Recognition of a DUF1694 domain by a minibinder

A site that combines an exposed strand, a partly greasy helix and scattered charges poses a mixed problem: a partner must satisfy backbone hydrogen bonds, cover nonpolar surface and accommodate charged groups all at once. Here that site belonged to a DUF1694 domain-containing protein from Floricoccus, and the partner was a 93-residue minibinder. All structures and binding effects described here were computed, not measured in a laboratory.

Target sequence: METNLKNRIDMAANGEHRFNPDEQRKYLNTFRERVILIITYDDCMKKEVLSSFDKILEDIQSKYDDITVKINGTLPDDISMAYVKKAKDHNAAVTIVAEPWESTVFGIIIHSSKAVNIEHCDIYDQYKDILTTRETIKKKKESLWKKIFG

Starting binder: GRTLEFTLPPASDDDDDDSADDADARFDAFLRIVLLLVRGYRIFRRARGPSPEALEAFVAELDRRFNREVGGNELGAVYRRNLREFYEAVLAV

The predicted pose of the binder on its target:
Amino acid sequence: METNLKNRIDMAANGEHRFNPDEQRKYLNTFRERVILIITYDDCMKKEVLSSFDKILEDIQSKYDDITVKINGTLPDDISMAYVKKAKDHNAAVTIVAEPWESTVFGIIIHSSKAVNIEHCDIYDQYKDILTTRETIKKKKESLWKKIFG
Amino acid sequence: GRTLEFTLPPASDDDDDDSADDADARFDAFLRIVLLLVRGYRIFRRARGPSPEALEAFVAELDRRFNREVGGNELGAVYRRNLREFYEAVLAV
């Protein structure tokens, strides 16, 4: 029926042209245009991400005002506490989202109060050099240790 | 509807007379209370809302922990604001 097809097309067009509350829920209740950095739920568990978070937050604070760190409330308590304490130490605002959208894969979002319109927000897209440099330093220390004690 | 979020205070003044360890311990206790608010809300929502008795017992326990382990006017104001948001969200279930 032509009427059913037209209605389906109209519904799709309207969904694409509106600010969709479902998009905000995906981004931990954050307007997409304000998002600076995304750390996925699984990446939040990685030591390299946690240990690099201070430098990354400092870099973001040097470029943007009014930074808020949003924490997915379903993260393990010890992980949540570690990130919150780092954000506190850098005097960043922190919000914990108690009921994130069930299907979100995001663990932490850093955002501004203003639109920044950043296209590629994943931490490994923006800060891979910092994350890989820690691995290189570890290998260098291990090699020297083996030469001395080996 | 509004999504429940809890706000945490920024770093306190580092030059308080309290030791840095005492300030850190109080903040840790405060954060654990916020995380209990998160868990409590999720449990109550899945149960289609708490009984009034369960809600009152939960809040009374959080108040006891706050008064024992945290205290203070600044953190108290944030705690009461977070608790108000919690109540509004639970009662809307």

In the starting model, the binder's strand and the loop before it hydrogen-bonded to the backbone of target Val94, Ile96 and Ala98, while its first helix lay across target Asp77, Met81, Val84 and Lys88. In each round, a script made replacements in the best design so far, the incumbent.

1. Binder alanine 11, a loop residue resting on target Lys88, was changed to glycine. Following this replacement, predicted binding was essentially unaltered, and the incumbent stayed. Gly11 formed a backbone hydrogen bond with Lys88, perhaps offsetting the lost methyl contact.

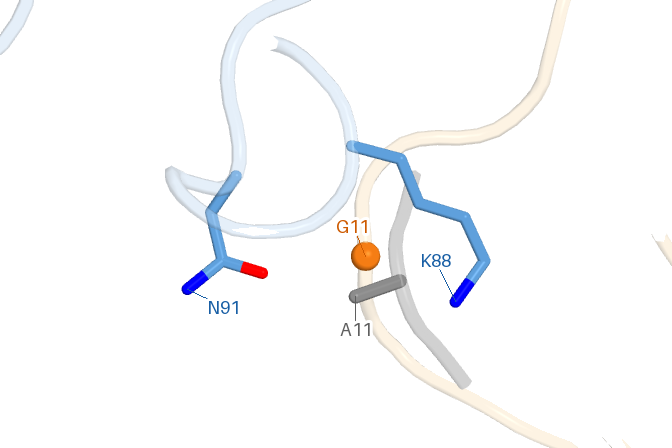
Alanine 11 to glycine near target Lys88 and Asn91, with the old side chain gray, the new residue orange and target residues blue. Dashes in these pictures mark polar contacts in a single prediction; only those that persist from model to model count as bonds in the text.

2. Binder valine 38, which lay in the first helix against target Gly73 and Ala98, was changed to isoleucine. According to the prediction, this variant bound worse than the incumbent. Ile38 touched target Ile96 and Ala98 but left Gly73, suggesting that the extra carbon fitted poorly beside that loop.

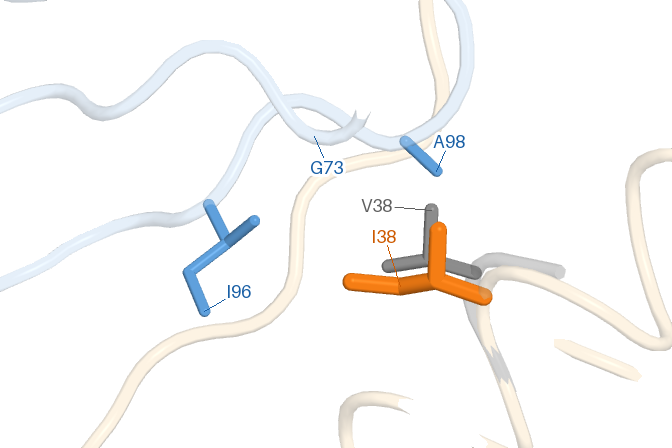
Valine 38 to isoleucine, with target Gly73, Ile96 and Ala98.

3. This round changed binder phenylalanine 27 to asparagine, valine 38 to isoleucine, tyrosine 41 to methionine and arginine 46 to leucine. Phe27 had covered target Val84 and Lys88, Val38 target Gly73 and Ala98, and Tyr41 target Glu99; Arg46 had no steady partner. The replacements left the predicted hold far looser than the incumbent's. Asn27 lost Val84, Ile38 shifted as before, and Met41 touched Ala98 and Glu99. Lost nonpolar cover may have compounded the isoleucine penalty.

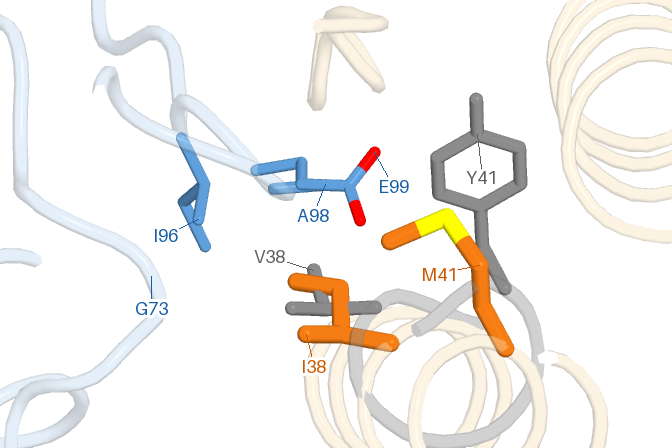
Valine 38 to isoleucine and tyrosine 41 to methionine, with target Gly73, Ile96, Ala98 and Glu99.

4. Binder aspartate 63, in the second helix and without lasting target contact, was changed to arginine. With this replacement built in, the target was predicted to find the binder an essentially unchanged partner. Arg63 also found no partner, which probably made the charge reversal immaterial. It was not kept.

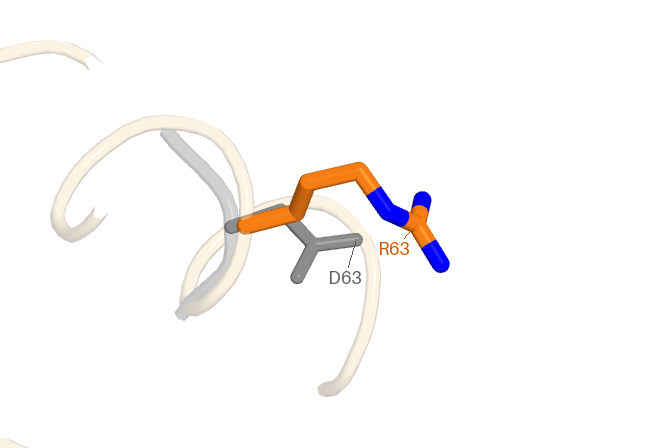
Aspartate 63 to arginine, with no target residue near enough to draw.

5. Binder leucine 8 went to phenylalanine, alanine 11 to glutamate, leucine 35 to glutamine and tyrosine 41 to alanine. On the target, the old residues had respectively touched Val84, Val94 and Ile96; Lys88; Asp77 and Met81; and Glu99. In the model, the combination appeared to impair binding greatly. Glu11 paired with Lys88 and Gln35 hydrogen-bonded to target Asp77 and Ser80, but Phe8 lost Val84 and Ala41 scarcely reached Glu99. The new polar bonds seemingly could not repay the disturbed packing.

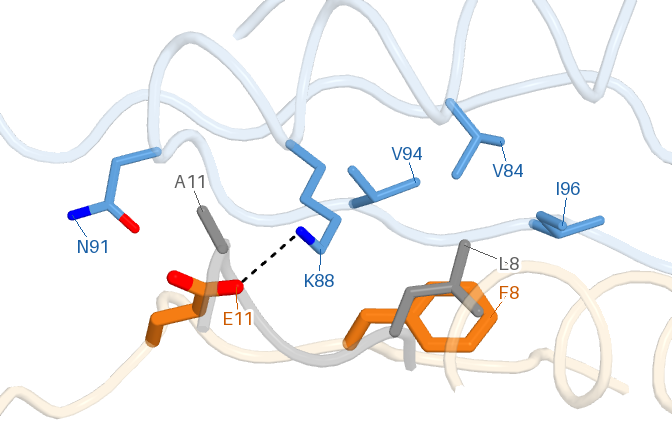
Leucine 8 to phenylalanine and alanine 11 to glutamate, with target Val84, Lys88, Asn91, Val94 and Ile96.

6. The replacements were binder arginine 32 to methionine, valine 38 to asparagine, arginine 45 to lysine and phenylalanine 58 to leucine. Arg32 had touched target Met81, Val38 target Gly73 and Ala98, and Arg45 target Glu99; Phe58 lay outside the interface. Following these changes, predicted binding was enhanced, and the variant became the incumbent. Met32 and Lys45 kept the old partners, Asn38 added a hydrogen bond to the Gly73 backbone, and binder Asp24 gained a salt bridge with target Lys88. The amide plausibly satisfied exposed loop backbone, though this round did not isolate it.

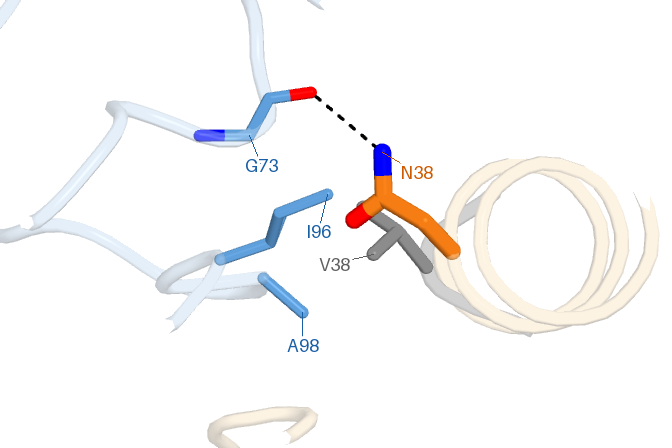
Valine 38 to asparagine, with target Gly73, Ile96 and Ala98.

7. Binder glutamate 5 went to aspartate, leucine 8 to phenylalanine, phenylalanine 27 to tyrosine and methionine 32 to isoleucine. Glu5 had bonded to target Asn29 and Lys70, while the others covered target Val94, Ile96, Val84, Lys88 and Met81. According to the prediction, the variant bound far worse than the incumbent. The shorter Asp5 missed Lys70, Phe8 traded Ile96 for Val84, Tyr27 left Val84, and Ile32 only grazed Met81. Any of these losses could have contributed.

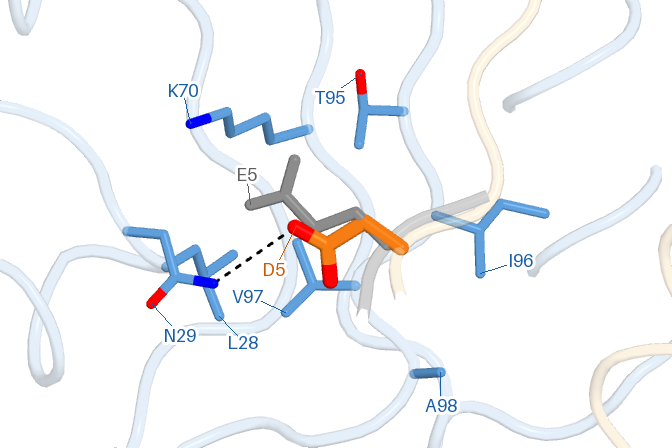
Glutamate 5 to aspartate, with target residues including Asn29, Lys70, Thr95 and Val97.

8. Binder arginine 39, which formed a salt bridge with target Asp77, was changed to tyrosine. This left the predicted hold far looser than the incumbent's. The variant could not be placed reliably on the target, so its contacts were unknown. A neutral ring presumably could not stand in for the charge pair.

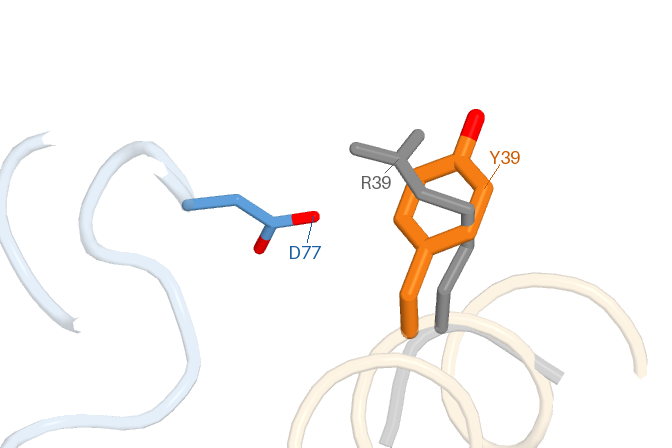
Arginine 39 to tyrosine, laid onto the earlier design's pose beside target Asp77.

9. This round changed binder glutamate 5 to arginine, phenylalanine 6 to leucine, phenylalanine 27 to methionine and arginine 42 to methionine. Their main target partners had been, respectively, Asn29 and Lys70; Ile96 and Ala98; Val84 and Lys88; and Gly73. The target was expected to find this binder much the same partner, so the incumbent stayed. Arg5 lost the salt bridge, Leu6 kept its backbone bond, Met27 left Val84, and Met42 lay against target Gly73 and Thr74. Gains and losses may have cancelled.

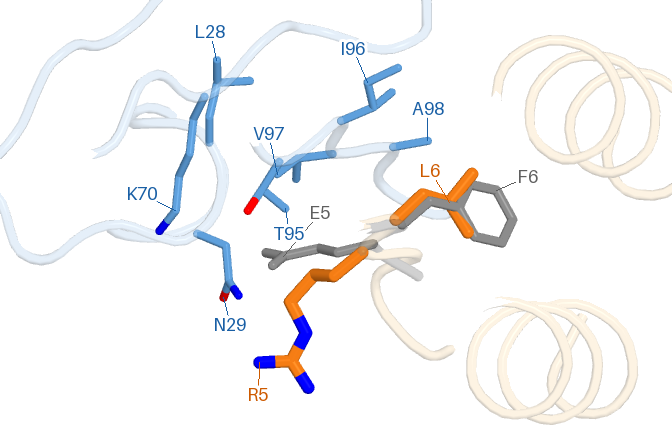
Glutamate 5 to arginine and phenylalanine 6 to leucine, with target residues including Asn29, Lys70, Ile96 and Ala98.

10. Binder threonine 3 went to arginine, leucine 4 to valine, aspartate 28 to isoleucine and asparagine 38 to isoleucine. These had engaged target Asn29, Ala98, Lys85 and Gly73, respectively. The replacements appeared to impair modelled binding. Arg3 approached the like charge of target Arg25, Val4 kept only its backbone bond, Ile28 lost the salt bridge to Lys85, and Ile38 lost the hydrogen bond to Gly73. Poorer polar matching was a likely cause.

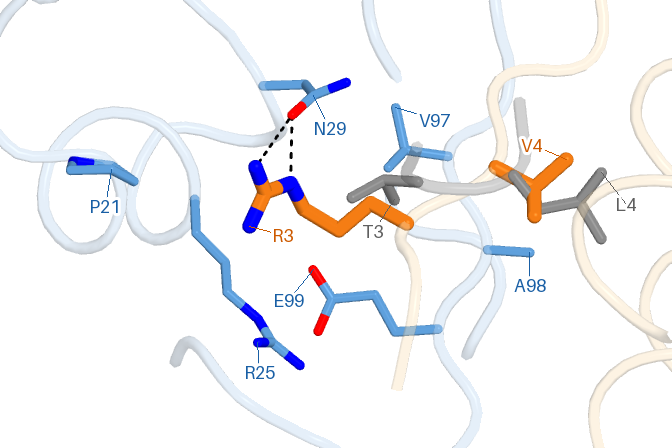
Threonine 3 to arginine and leucine 4 to valine, with target residues including Arg25, Asn29, Ala98 and Glu99.

11. The replacements were binder glutamate 5 to histidine, leucine 8 to proline, phenylalanine 27 to arginine and valine 34 to glutamine. Glu5 had paired with target Lys70, Leu8 had bonded to target Val94, Phe27 had covered target Val84 and Lys88, and Val34 had brushed target Ile96. Following these changes, predicted binding was sharply reduced, and no dependable complex emerged. Proline lacks an amide hydrogen and may have broken the strand pairing, although it was not tested alone.

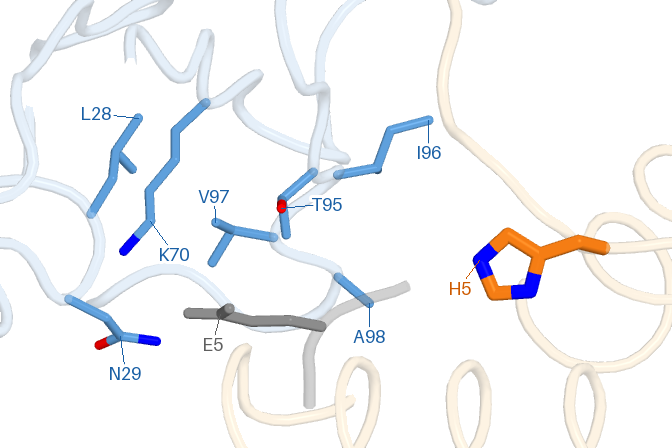
Glutamate 5 to histidine, laid onto the earlier design's pose near target Asn29, Lys70, Thr95 and Val97.

12. Binder phenylalanine 6 went to isoleucine, leucine 8 to tryptophan, leucine 31 to methionine and asparagine 38 to glutamine. The first two had paired with target Ile96 and Val94, Leu31 had covered target Met81 and Val84, and Asn38 had bonded to target Gly73. According to the prediction, this variant bound far worse than the incumbent. Those hydrogen bonds survived, but Trp8 turned toward target Lys88, and binder Asp24 and Asp28 lost their salt bridges. The bulky indole possibly unsettled the neighboring helix.

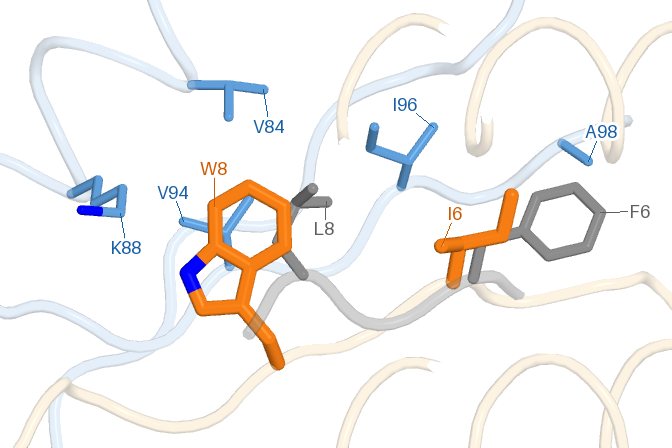
Leucine 8 to tryptophan and phenylalanine 6 to isoleucine, with target Val84, Lys88, Val94, Ile96 and Ala98.

13. Binder threonine 7, in glancing contact with target Val94, was changed to tryptophan. This left the predicted hold about as it was, and threonine was retained. Trp7 leaned on target Thr95, to which binder Glu5 now hydrogen-bonded, while binder Asn38 lost its packing against target Gly73. The position seemed to tolerate bulk without profiting from it.

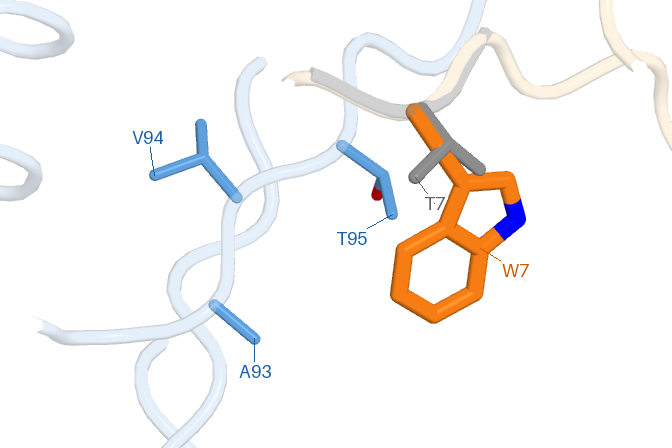
Threonine 7 to tryptophan, with target Ala93, Val94 and Thr95.

14. Binder asparagine 38, which hydrogen-bonded to target Gly73 and touched target Ala98, was returned to valine. With valine restored, the target was predicted to find the binder a looser partner. Val38 touched both residues but could not form the hydrogen bond, which supported a role for the amide in round 6.

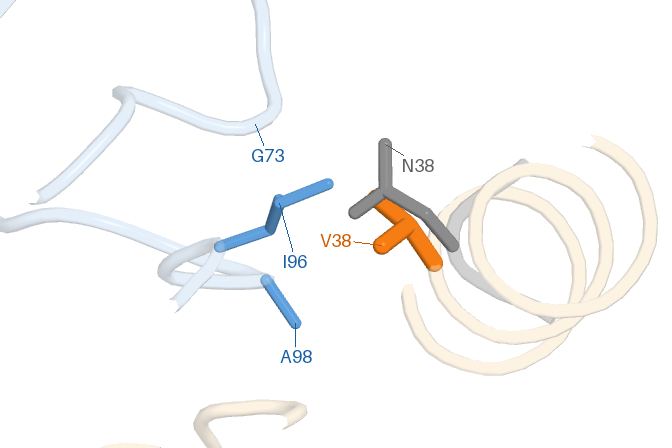
Asparagine 38 to valine, with target Gly73, Ile96 and Ala98.

15. Binder phenylalanine 6, which shared a backbone hydrogen bond with target Ile96 and rested on target Ala98, was changed to valine. In the model, this appeared to impair binding severely, and the binder's placement became uncertain. Valine, short and branched next to the backbone, may have filled the space inadequately.

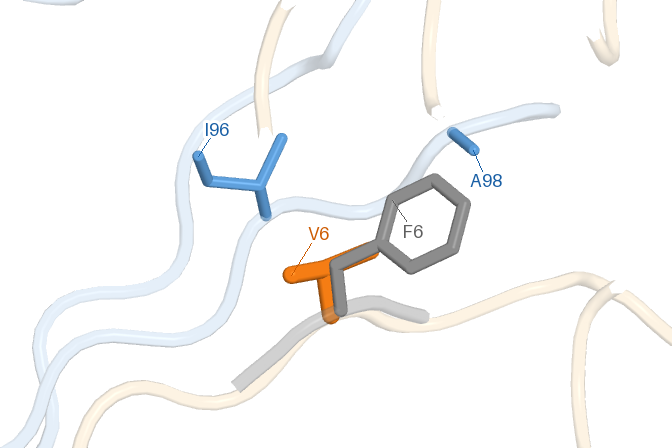
Phenylalanine 6 to valine, with target Ile96 and Ala98.

16. Binder phenylalanine 6, still engaging target Ile96 and Ala98, was changed to leucine. Following this replacement, predicted binding was enhanced, and the variant became the incumbent. Leu6 kept the backbone bond, and binder Tyr41 took over Ala98 from positions 6 and 38. Binder Arg42 gained a salt bridge to target Glu99, which lost its polar bonds with binder Tyr41 and Lys45. Leucine perhaps let the helix settle differently, though the contacts did not fully explain the gain.

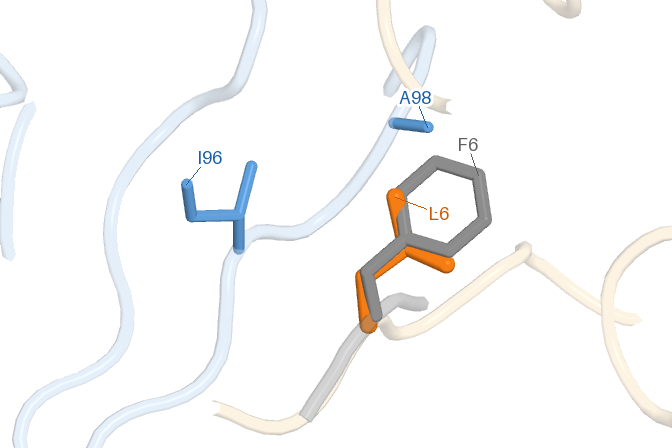
Phenylalanine 6 to leucine, with target Ile96 and Ala98.

17. Binder leucine 6, backbone-bonded to target Ile96, was changed to glutamate. According to the prediction, this variant bound far worse than the incumbent, and no trustworthy arrangement was found. Stripping water from a carboxylate in nonpolar surroundings was probably too costly.

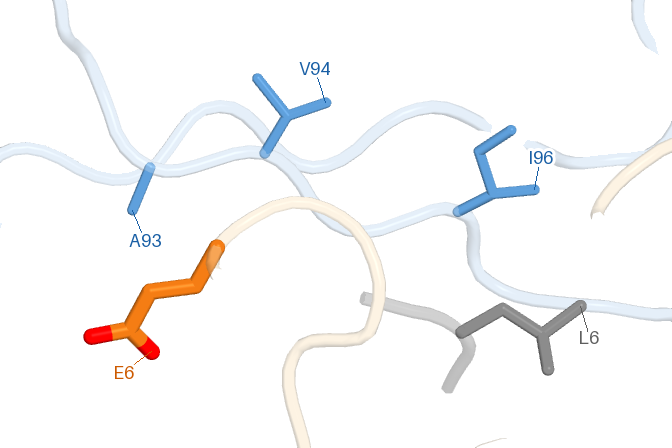
Leucine 6 to glutamate, laid onto the earlier design's pose near target Ala93, Val94 and Ile96.

The best design, from round 16, was predicted to bind far better than the start, with a confidently modelled interface. It carried phenylalanine 6 to leucine, arginine 32 to methionine, valine 38 to asparagine, arginine 45 to lysine and phenylalanine 58 to leucine.

Final binder: GRTLELTLPPASDDDDDDSADDADARFDAFLMIVLLLNRGYRIFKRARGPSPEALEALVAELDRRFNREVGGNELGAVYRRNLREFYEAVLAV

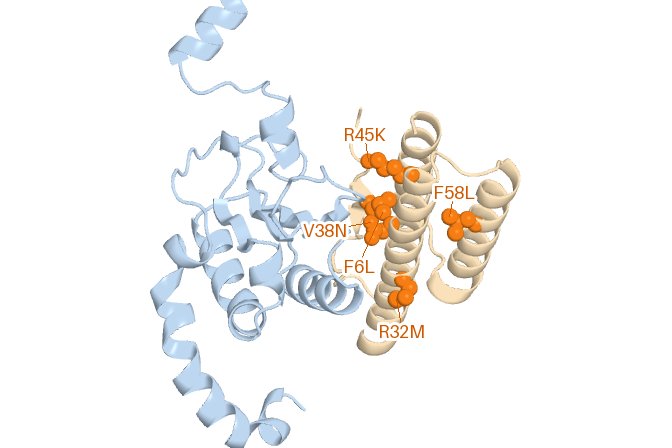
The final complex, with the target pale blue, the binder pale orange and side chains that differ from the start as orange spheres.

The predictions favored a binder whose positions 4, 6 and 8 paired with the backbone of target Ala98, Ile96 and Val94. Single replacements gave the firmest preferences: leucine at binder position 6, asparagine at 38 to bond with target Gly73, and arginine at 39 opposite target Asp77. Combined replacements suggested keeping nonpolar binder Leu8, Phe27, Leu31 and Leu35 over target Met81, Val84 and the adjacent strand. The best model also matched binder Glu5, Asp24 and Asp28 to target lysines, and binder Arg42 and Arg46 to target Glu99, though none of these pairs was tested alone.

Binder positions 7, 11 and 63 tolerated the single changes tried. The predictions disfavored valine or glutamate at 6, valine or isoleucine at 38, tyrosine at 39 and, less certainly, aromatic residues or proline at 8.